Q: How does a binder grip a site that mixes an exposed strand edge, nonpolar side chains and many positive charges? The target is an archaeal ParE toxin from the parDE type II toxin-antitoxin system, and the binder is a nanobody.

The target sequence is: MTNYKVLVSQTAAKELRVLEKSLQDRIKERLRGLSKDPINSTGRLDVKKLSGTGRNYSRLMVGDYRVIFFVDGMKIKVVRIAKRSDVYSWLD

The starting nanobody is: EVQLVESGGGLVQPGGSLRLSCTTSTSSSSIDYFGWYRQAPGKQRELVASIDSGGTPNYADSMKGRFTISRDNARNTVFLEMNNLTTEDTAVYYCNARTSEDAIFSFIYWGQGTQVTVSS

Folding the sequences together gives this model.
């Protein structure tokens, strides 16, 4: 029944394209899993909410990388795909 | 990767008209949606108009009646015809596009923008 779409921002798309193909495929597969269970009710994905005033960002971990996203209606909006250290530098 | 190139901006006198266009760099992706946005100095970027793959337009209320969005699916090009321009329309105009890779994934791309200046 759930028809969540994954919308990848231009920044995140550029970050994805520079990764090894196998890692790109893993990230996409995890995001497909998230589209079927966007609140991660099963706990099968490594998802945590990020702290931040007025923000509903979450992160999905894939290896050393973080996929930063939020859910808006029936959409999963991916804003960044970056290593752990890079992610926290812009979330200050 | 999809790149968007805007053209058609420039200097025009009040009451004048301009036609903006935005063409994608590739035809290999399905373009679900084009949008035109603008950003004046010191202002936030705002939606002007959008158009889906079926050609159904959507306009911001303040633009209705003066601006017309259209698309040429064969050339992956979107147009914005702007009439009765005023100095309040001075801004950098950006196109964006949403492309589908499959039923789940879509990607959003932005152009670099084209300057529109309305001045006597």
């Amino acid at each position: 029944m759930t028809n969540y779409k994954v919308l990848v921002s231009q920044t995140a798309a550029k970050e994805l394209r520079v990764l090894e193909k196998s890692l790109q495929d893993r990230i996409k597969e995890r995001l497909r899993g998230l589209s079927k269970d966007p609140i991660n009710s099963t706990g099968r994905l490594d998802v945590k909410k990020l702290s931040g005033t007025g923000r509903n960002y979450s992160r999905l971990m894939v290896g050393d990388y973080r996929v930063i996203f939020f859910v808006d209606g029936m959409k999963i909006k991916v804003v960044r795909i970056a290593k752990r250290s890079d992610v926290y530098s812009w979330l200050d | 990767e999809v790149q968007l190139v805007e053209s058609g901006g420039g200097l025009v006198q009040p009451g004048g008209s301009l036609r903006l266009s935005c063409t994608t760099s590739t035809s290999s992706s399905s373009i679900d949606y084009f949008g035109w946005y603008r950003q004046a100095p010191g202002k936030q970027r705002e939606l002007v108009a959008s158009i889906d793959s079926g050609g159904t337009p959507n306009y911001a209320d303040s633009m209705k009646g003066r601006f017309t969005i259209s698309r040429d699916n064969a050339r992956n090009t979107v147009f914005l015809e702007m009439n009765n321009l005023t100095t309040e329309d001075t801004a950098v105009y950006y196109c964006n596009a949403r492309t589908s890779e499959d039923a789940i994934f879509s990607f959003i791309y932005w152009g670099q923008g084209t300057q529109v200046t309305v001045s006597s």

A: It has to satisfy backbone hydrogen bonds, cover greasy surface and accommodate the charges all at once. The structures and binding effects described here may be plausible, but they are computed and have not been measured. Numbering runs sequentially along each chain, without an antibody scheme.

The binder's CDR3 loop pairs its backbone with target Val6, Val8 and Gln10. Binder Glu1, Glu101 and Asp102 form salt bridges with target Arg17, Lys28 and Arg32, respectively.

Q: The starting nanobody is the incumbent until a candidate beats it. What happens on mutating its phenylalanine 105 to alanine and tyrosine 109 to arginine?

A: Phe105 rests against target Val6, Lys28, Leu31 and Arg32, while Tyr109 grazes Gln10 and Arg17. Predicted affinity decreases sharply, and no reliable binding arrangement emerges. Stripping away a well-packed ring and adding positive charge near a basic surface could both contribute.

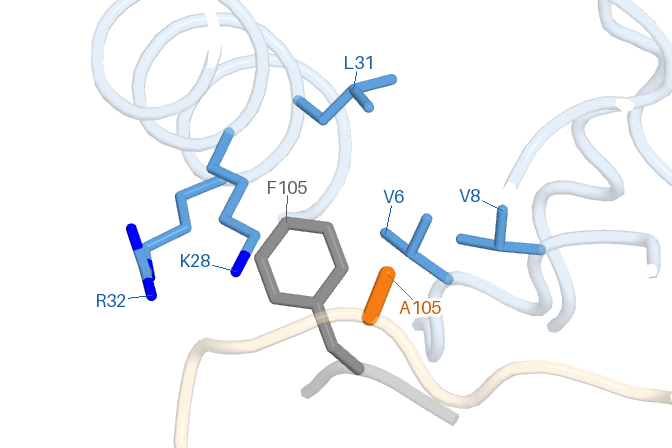
Phenylalanine 105 to alanine is overlaid on the earlier pose near target Val6, Lys28, Leu31 and Arg32, with the old side chain gray, the new orange and target residues blue. Dashes in these pictures mark polar contacts in a single prediction; the discussion ignores those that don't recur across predictions.

Q: What about isoleucine 104 to threonine with serine 106 to glycine?

A: Both residues hydrogen-bond to the backbone of target Val6; Ile104 also packs against it, and Ser106 also bonds to Val8. Predicted affinity is essentially unchanged, so the incumbent stays. Those contacts all persist, probably because backbone pairing needs neither original side chain.

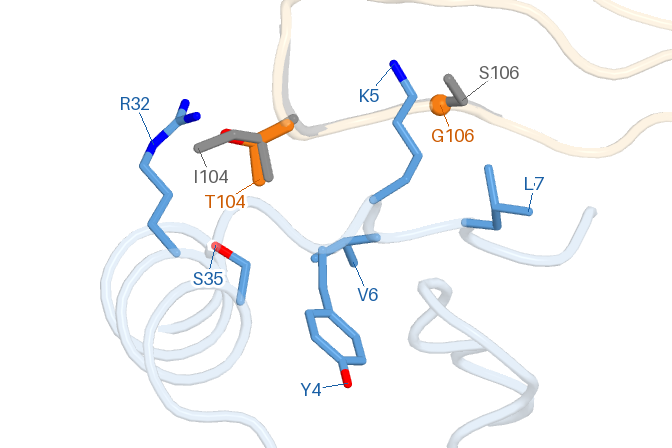
Isoleucine 104 to threonine and serine 106 to glycine appear beside target Lys5, Val6 and Leu7.

Q: And alanine 103 to isoleucine with phenylalanine 107 to tryptophan?

A: Ala103 bonds through its backbone to target Lys5, and Phe107 lies against Val8 and Ala13. The pair is expected to reduce affinity. The complex is too uncertain to assign contacts, though added bulk at either position may hinder the fit.

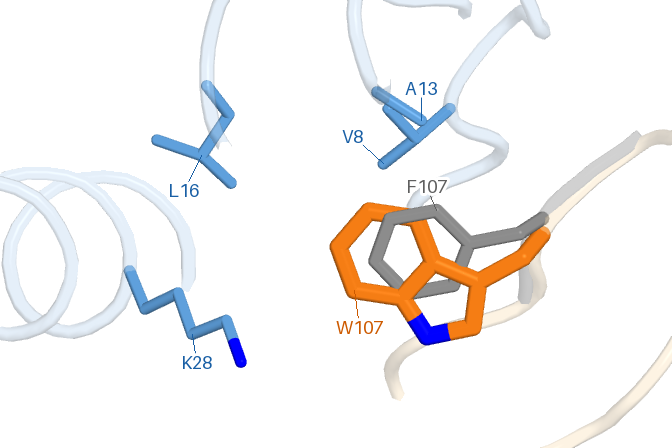
Phenylalanine 107 to tryptophan is shown among target Val8, Ala13, Leu16 and Lys28.

Q: How does phenylalanine 105 to tryptophan fare with phenylalanine 107 to aspartate?

A: Between them, the original rings cover target Val6, Val8, Ala13, Lys28, Leu31 and Arg32. Predicted affinity decreases greatly, leaving no dependable pose. Burying aspartate against nonpolar surface is probably costly, and tryptophan may crowd its own site.

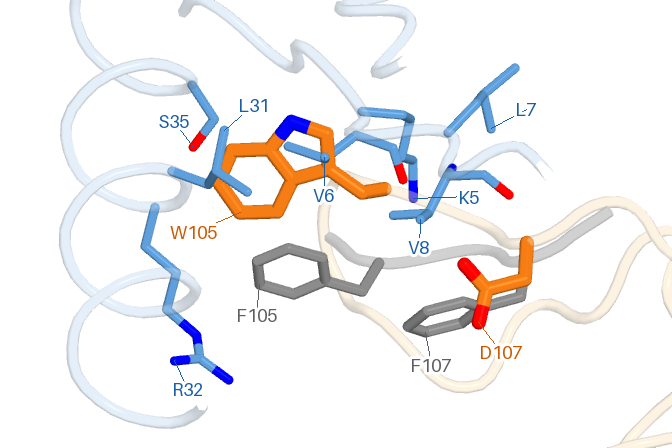
Phenylalanine 105 to tryptophan and phenylalanine 107 to aspartate are overlaid on the earlier pose near target Val6, Val8 and Leu31.

Q: What follows from isoleucine 104 to valine and phenylalanine 105 to isoleucine?

A: Both originals touch target Val6, with Phe105 also reaching Lys28, Leu31 and Arg32. Predicted affinity increases, and this candidate becomes the incumbent. Val104 keeps its predecessor's contacts, Ile105 gives up only Leu31, and binder Glu101 now packs against target Lys28. Isoleucine branches close to the backbone and favors strand geometry, which may help, but neither mutation can be credited alone.

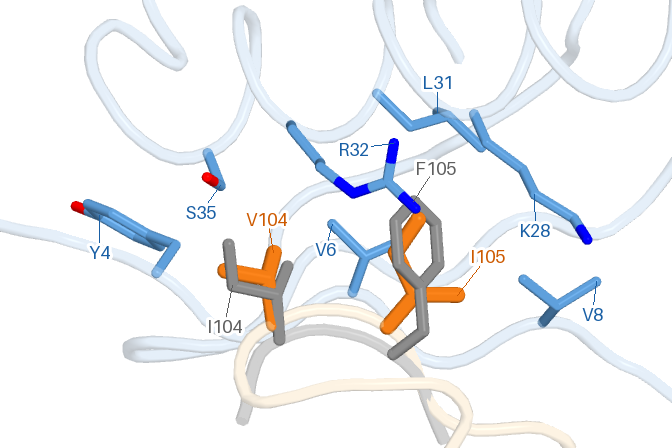
Isoleucine 104 to valine and phenylalanine 105 to isoleucine appear with target Val6, Lys28, Leu31 and Arg32.

Q: What about glutamate 101 to aspartate with isoleucine 108 to valine?

A: Glu101 both packs and forms a salt bridge with target Lys28. Ile108 touches target Leu7 and pairs with the backbone of Val8 and Gln10. Expected affinity holds steady, and neither mutation is kept. Asp101 retains the bridge without the packing, while Val108 keeps the backbone bonds and leans on Val8 instead. Preserving the chemistry apparently makes shortening tolerable.

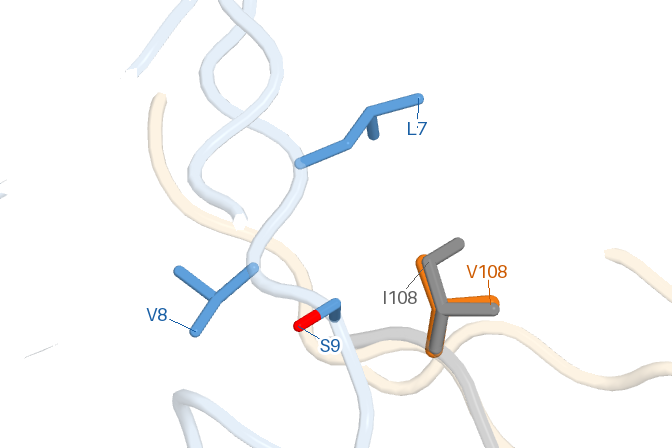
Isoleucine 108 to valine is shown beside target Leu7, Val8 and Ser9.

Q: And aspartate 102 to lysine with phenylalanine 107 to tryptophan?

A: Asp102 pairs with target Arg32, and Phe107 now contacts Val8, Ala13 and Leu16. This candidate is expected to reduce affinity. Lys102 finds no stable partner, and binder Val104 loses its packing on target Val6, although Trp107 keeps the ring's contacts and adds Lys28. The broken salt bridge is a likely cost, and the larger ring may also displace the loop.

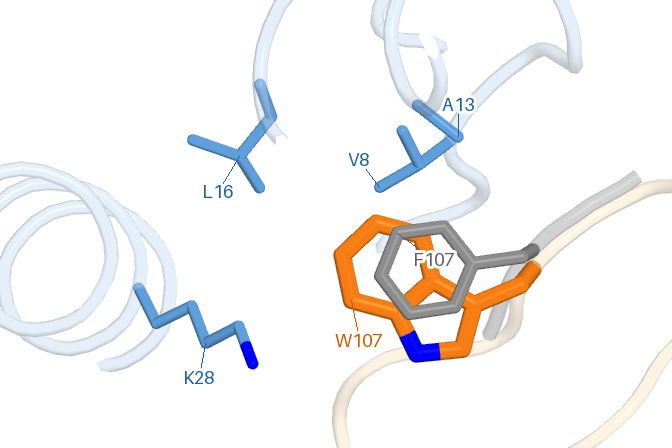
Phenylalanine 107 to tryptophan appears with target Val8, Ala13, Leu16 and Lys28.

Q: How about aspartate 102 to tryptophan and valine 104 to methionine?

A: Asp102 supplies the bridge to target Arg32, while Val104 packs and hydrogen-bonds with Val6. Predicted affinity decreases steeply, and the binder cannot be placed reliably. The candidate sacrifices both a complementary charge and a strand-favoring residue, and either loss might matter.

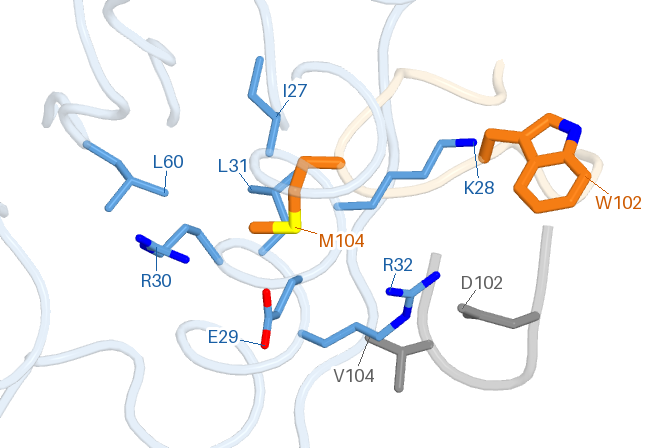
Aspartate 102 to tryptophan and valine 104 to methionine are overlaid on the earlier pose near target Lys28, Leu31 and Arg32.

Q: What does aspartate 102 to glutamine do alongside phenylalanine 107 to tryptophan?

A: Again the originals engage target Arg32 and the patch of Val8, Ala13 and Leu16. There is a large decrease in predicted affinity, with no trustworthy pose. Glutamine cannot form the salt bridge, but charge alone does not explain why it fares worse than lysine in the same pairing.

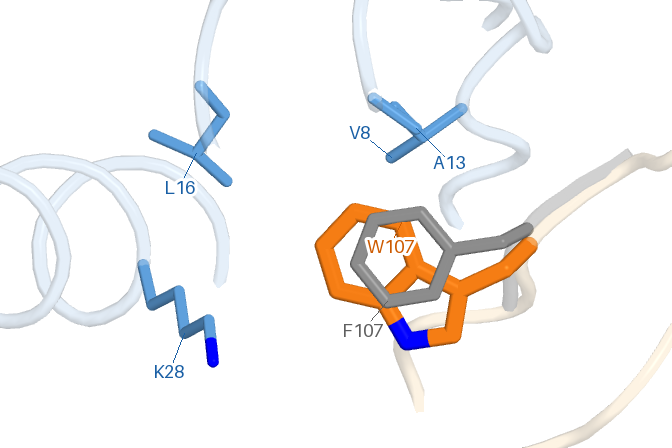
Target Val8, Ala13, Leu16 and Lys28 are drawn around the mutation of phenylalanine 107 to tryptophan.

Q: What about serine 106 to arginine with isoleucine 108 to glutamine?

A: Ser106 pairs with the backbone of target Val6 and Val8; Ile108 pairs with Val8 and Gln10 and touches Leu7. These mutations are expected to enhance affinity, and both enter the incumbent. Arg106 keeps its backbone bonds and lies against Leu7, Gln108 retains the bond to Val8, and binder Ile105 loses contact with target Arg32. Arginine's long hydrocarbon stem may provide enough packing to offset its proximity to the target's positive Lys5, though the contacts explain the gain only partly.

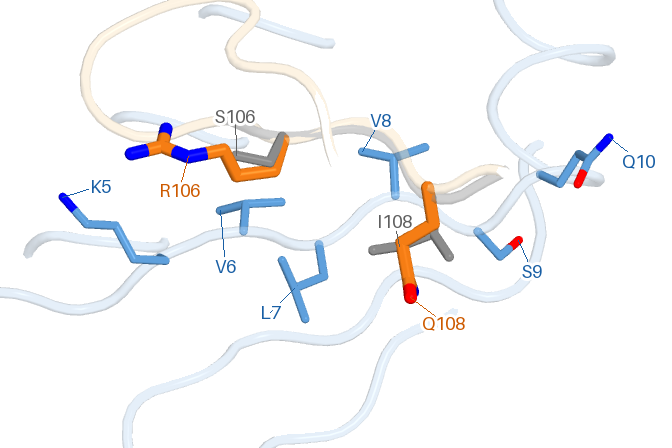
Serine 106 to arginine and isoleucine 108 to glutamine appear along target Lys5 through Gln10.

Q: And valine 104 to glutamine with arginine 106 to valine?

A: Besides their backbone bonds, Val104 packs against target Val6 and Arg106 against Leu7. Predicted affinity decreases sharply. The backbone bonds survive and Val106 still touches Leu7, but Gln104 shifts its packing to target Ser35, and binder Arg98 loses contact with Leu7. Poorer coverage of the strand's nonpolar side chains may be responsible, suggesting that backbone pairing is not enough.

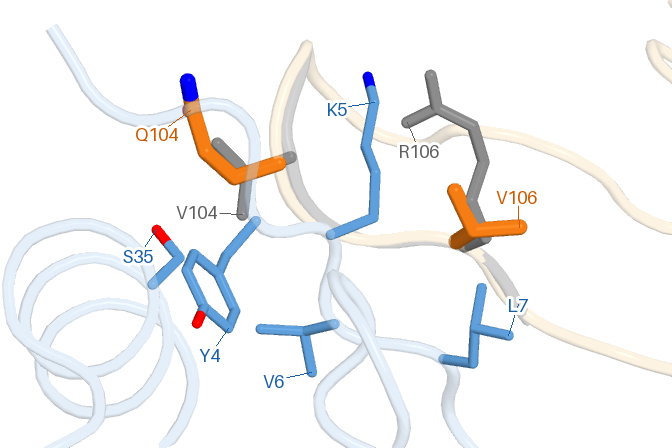
Valine 104 to glutamine and arginine 106 to valine are shown with target Val6, Leu7 and Ser35.

Q: How does arginine 98 to threonine fare with phenylalanine 107 to tyrosine?

A: Arg98 touches target Leu7 near the like-charged Lys75, and Phe107 covers Val8, Ala13 and Leu16. Predicted affinity stays about level, so the incumbent remains. Thr98 makes no lasting contact, Tyr107 keeps Val8 and Ala13, and binder Ile105 regains target Arg32. Relief from charge repulsion may balance the lost packing.

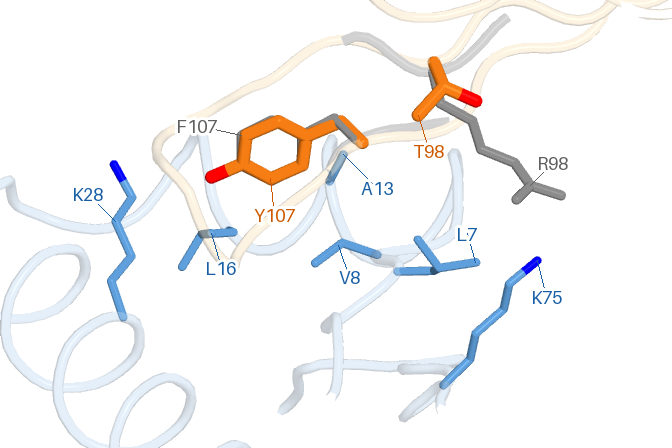
Arginine 98 to threonine and phenylalanine 107 to tyrosine appear with target Leu7, Val8, Ala13 and Lys75.

Q: What comes of alanine 103 to phenylalanine and tyrosine 109 to arginine?

A: Ala103 has its backbone bond to target Lys5, and Tyr109 rests on Gln10. The combination is expected to reduce affinity greatly, and its contacts cannot be assigned with confidence. As before, bulk at 103 or positive charge at 109 may be unwelcome.

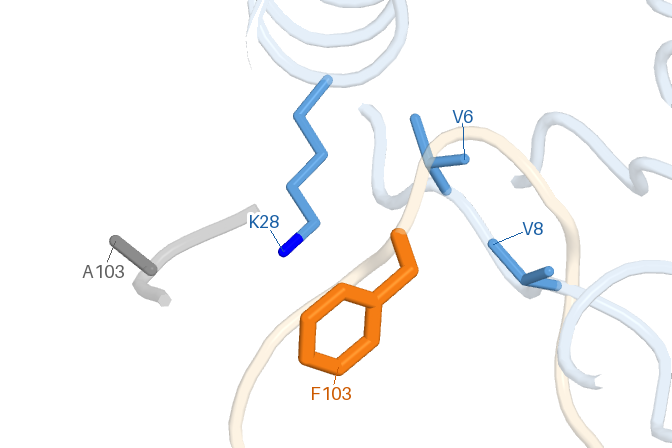
Alanine 103 to phenylalanine is overlaid on the earlier pose near target Val6, Val8 and Lys28.

Q: What about phenylalanine 107 to leucine with tyrosine 109 to tryptophan?

A: Phe107 sits against target Val8, Ala13 and Leu16, and Tyr109 against Gln10. Predicted affinity decreases by a wide margin, without a credible pose. Leucine may fill that patch less well than a flat ring, although this candidate cannot separate the two mutations.

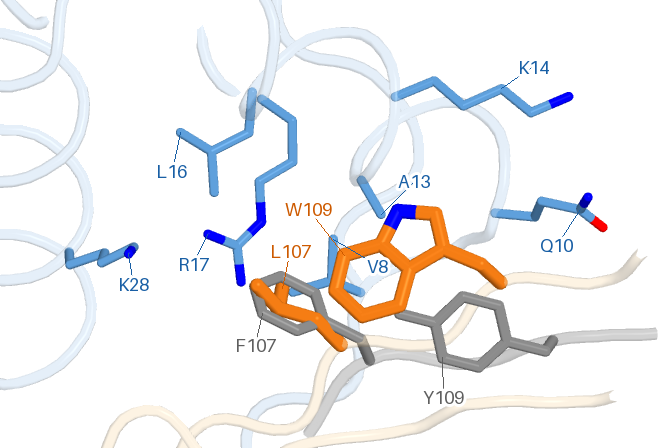
Phenylalanine 107 to leucine and tyrosine 109 to tryptophan appear with target Val8, Gln10, Ala13 and Leu16.

Q: And valine 104 to isoleucine with phenylalanine 107 to methionine?

A: Val104 engages target Val6, while Phe107 occupies the same nonpolar patch. Here predicted affinity decreases. Ile104 keeps Val6 and adds Arg32, but Met107 misses Leu16. Binder Ile105 gains packing on target Val6, while Glu101 and Arg106 lose theirs on Lys28 and Leu7. Since isoleucine serves at 104 in the starting design, the missing ring seems the likelier cause.

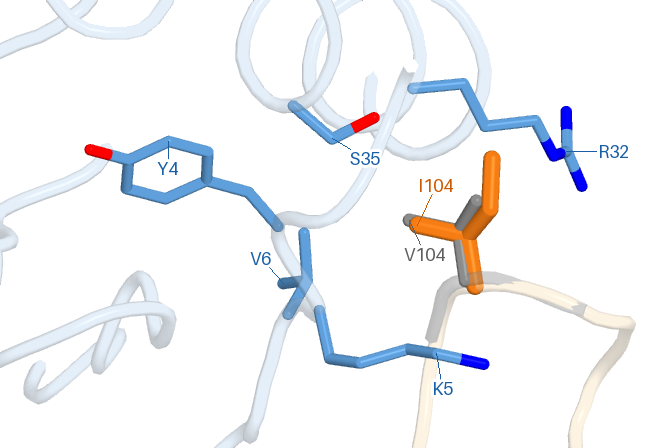
Valine 104 to isoleucine is shown near target Val6, Arg32 and Ser35.

Q: How about arginine 106 to asparagine and tyrosine 109 to phenylalanine?

A: Arg106 pairs with the target strand and covers Leu7, while Tyr109 touches Gln10. This pair is expected to reduce affinity severely, and the binding geometry is unresolved. Short, polar asparagine may suit both strand pairing and Leu7 poorly; losing tyrosine's hydroxyl could also count.

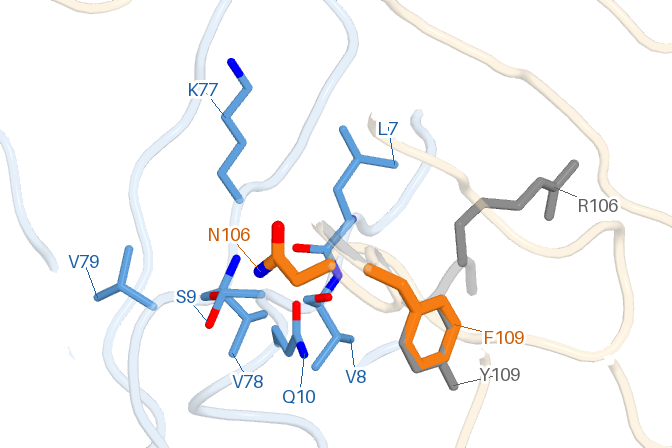
Arginine 106 to asparagine and tyrosine 109 to phenylalanine are overlaid on the earlier pose near target Leu7, Val8 and Gln10.

Q: What does threonine 99 to valine do with tyrosine 109 to tryptophan?

A: Thr99 has no consistent target contact, and Tyr109 touches only target Gln10. Predicted affinity increases, making this the incumbent. Trp109 spreads across target Gln10, Ala13 and Lys14, while Val99 still lacks a steady partner. Broader coverage of the helix is a plausible reason, though valine may help shape the loop. The result also points toward Leu107 as the problem in the earlier Trp109 candidate.

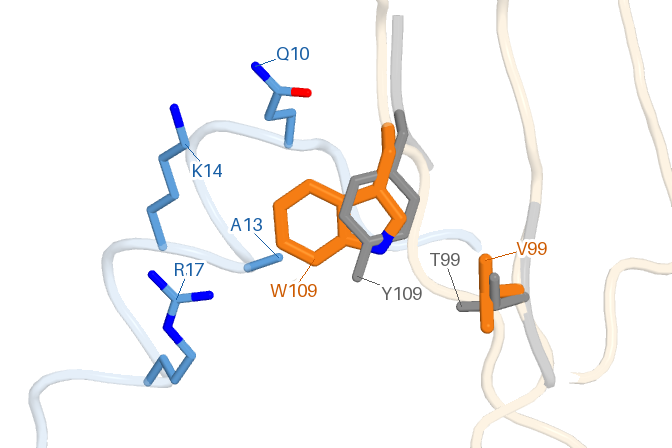
Threonine 99 to valine and tyrosine 109 to tryptophan are shown with target Gln10, Ala13, Lys14 and Arg17.

Q: Which design comes out best overall?

A: This incumbent does, carrying Val99, Val104, Ile105, Arg106, Gln108 and Trp109. Its predicted affinity is far above that of the starting nanobody, with moderate confidence in the modelled interface.

Its sequence is: EVQLVESGGGLVQPGGSLRLSCTTSTSSSSIDYFGWYRQAPGKQRELVASIDSGGTPNYADSMKGRFTISRDNARNTVFLEMNNLTTEDTAVYYCNARVSEDAVIRFQWWGQGTQVTVSS

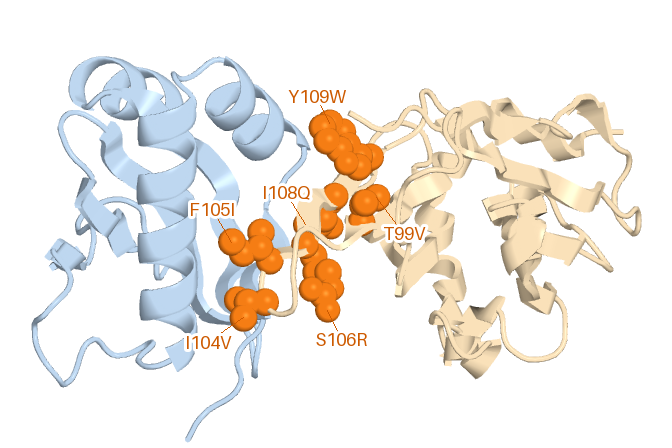
The whole final complex shows the target in pale blue, the binder in pale orange and the side chains that differ from the start as orange spheres.

Q: So what does this target want from a binder?

A: The predictions favor a CDR3 that pairs its backbone with target Val6 and Val8 through positions 104, 106 and 108, while covering the nearby nonpolar surface. They prefer compact branched residues at binder 104 and 105, and the long side chains of arginine at 106 and glutamine at 108 around target Leu7. Phenylalanine or tyrosine suits 107, against target Val8 and Ala13, and tryptophan suits 109, along the helix. Acidic residues at binder 1, 101 and 102 complement target Arg17, Lys28 and Arg32.

The predictions discourage removing the binder's charge at 102, enlarging 103, or placing methionine or glutamine at 104. They also count against alanine or tryptophan at 105, valine or asparagine at 106, tryptophan or nonaromatic residues at 107, and arginine at 109. Because the mutations come in pairs, each preference for a single position remains an inference.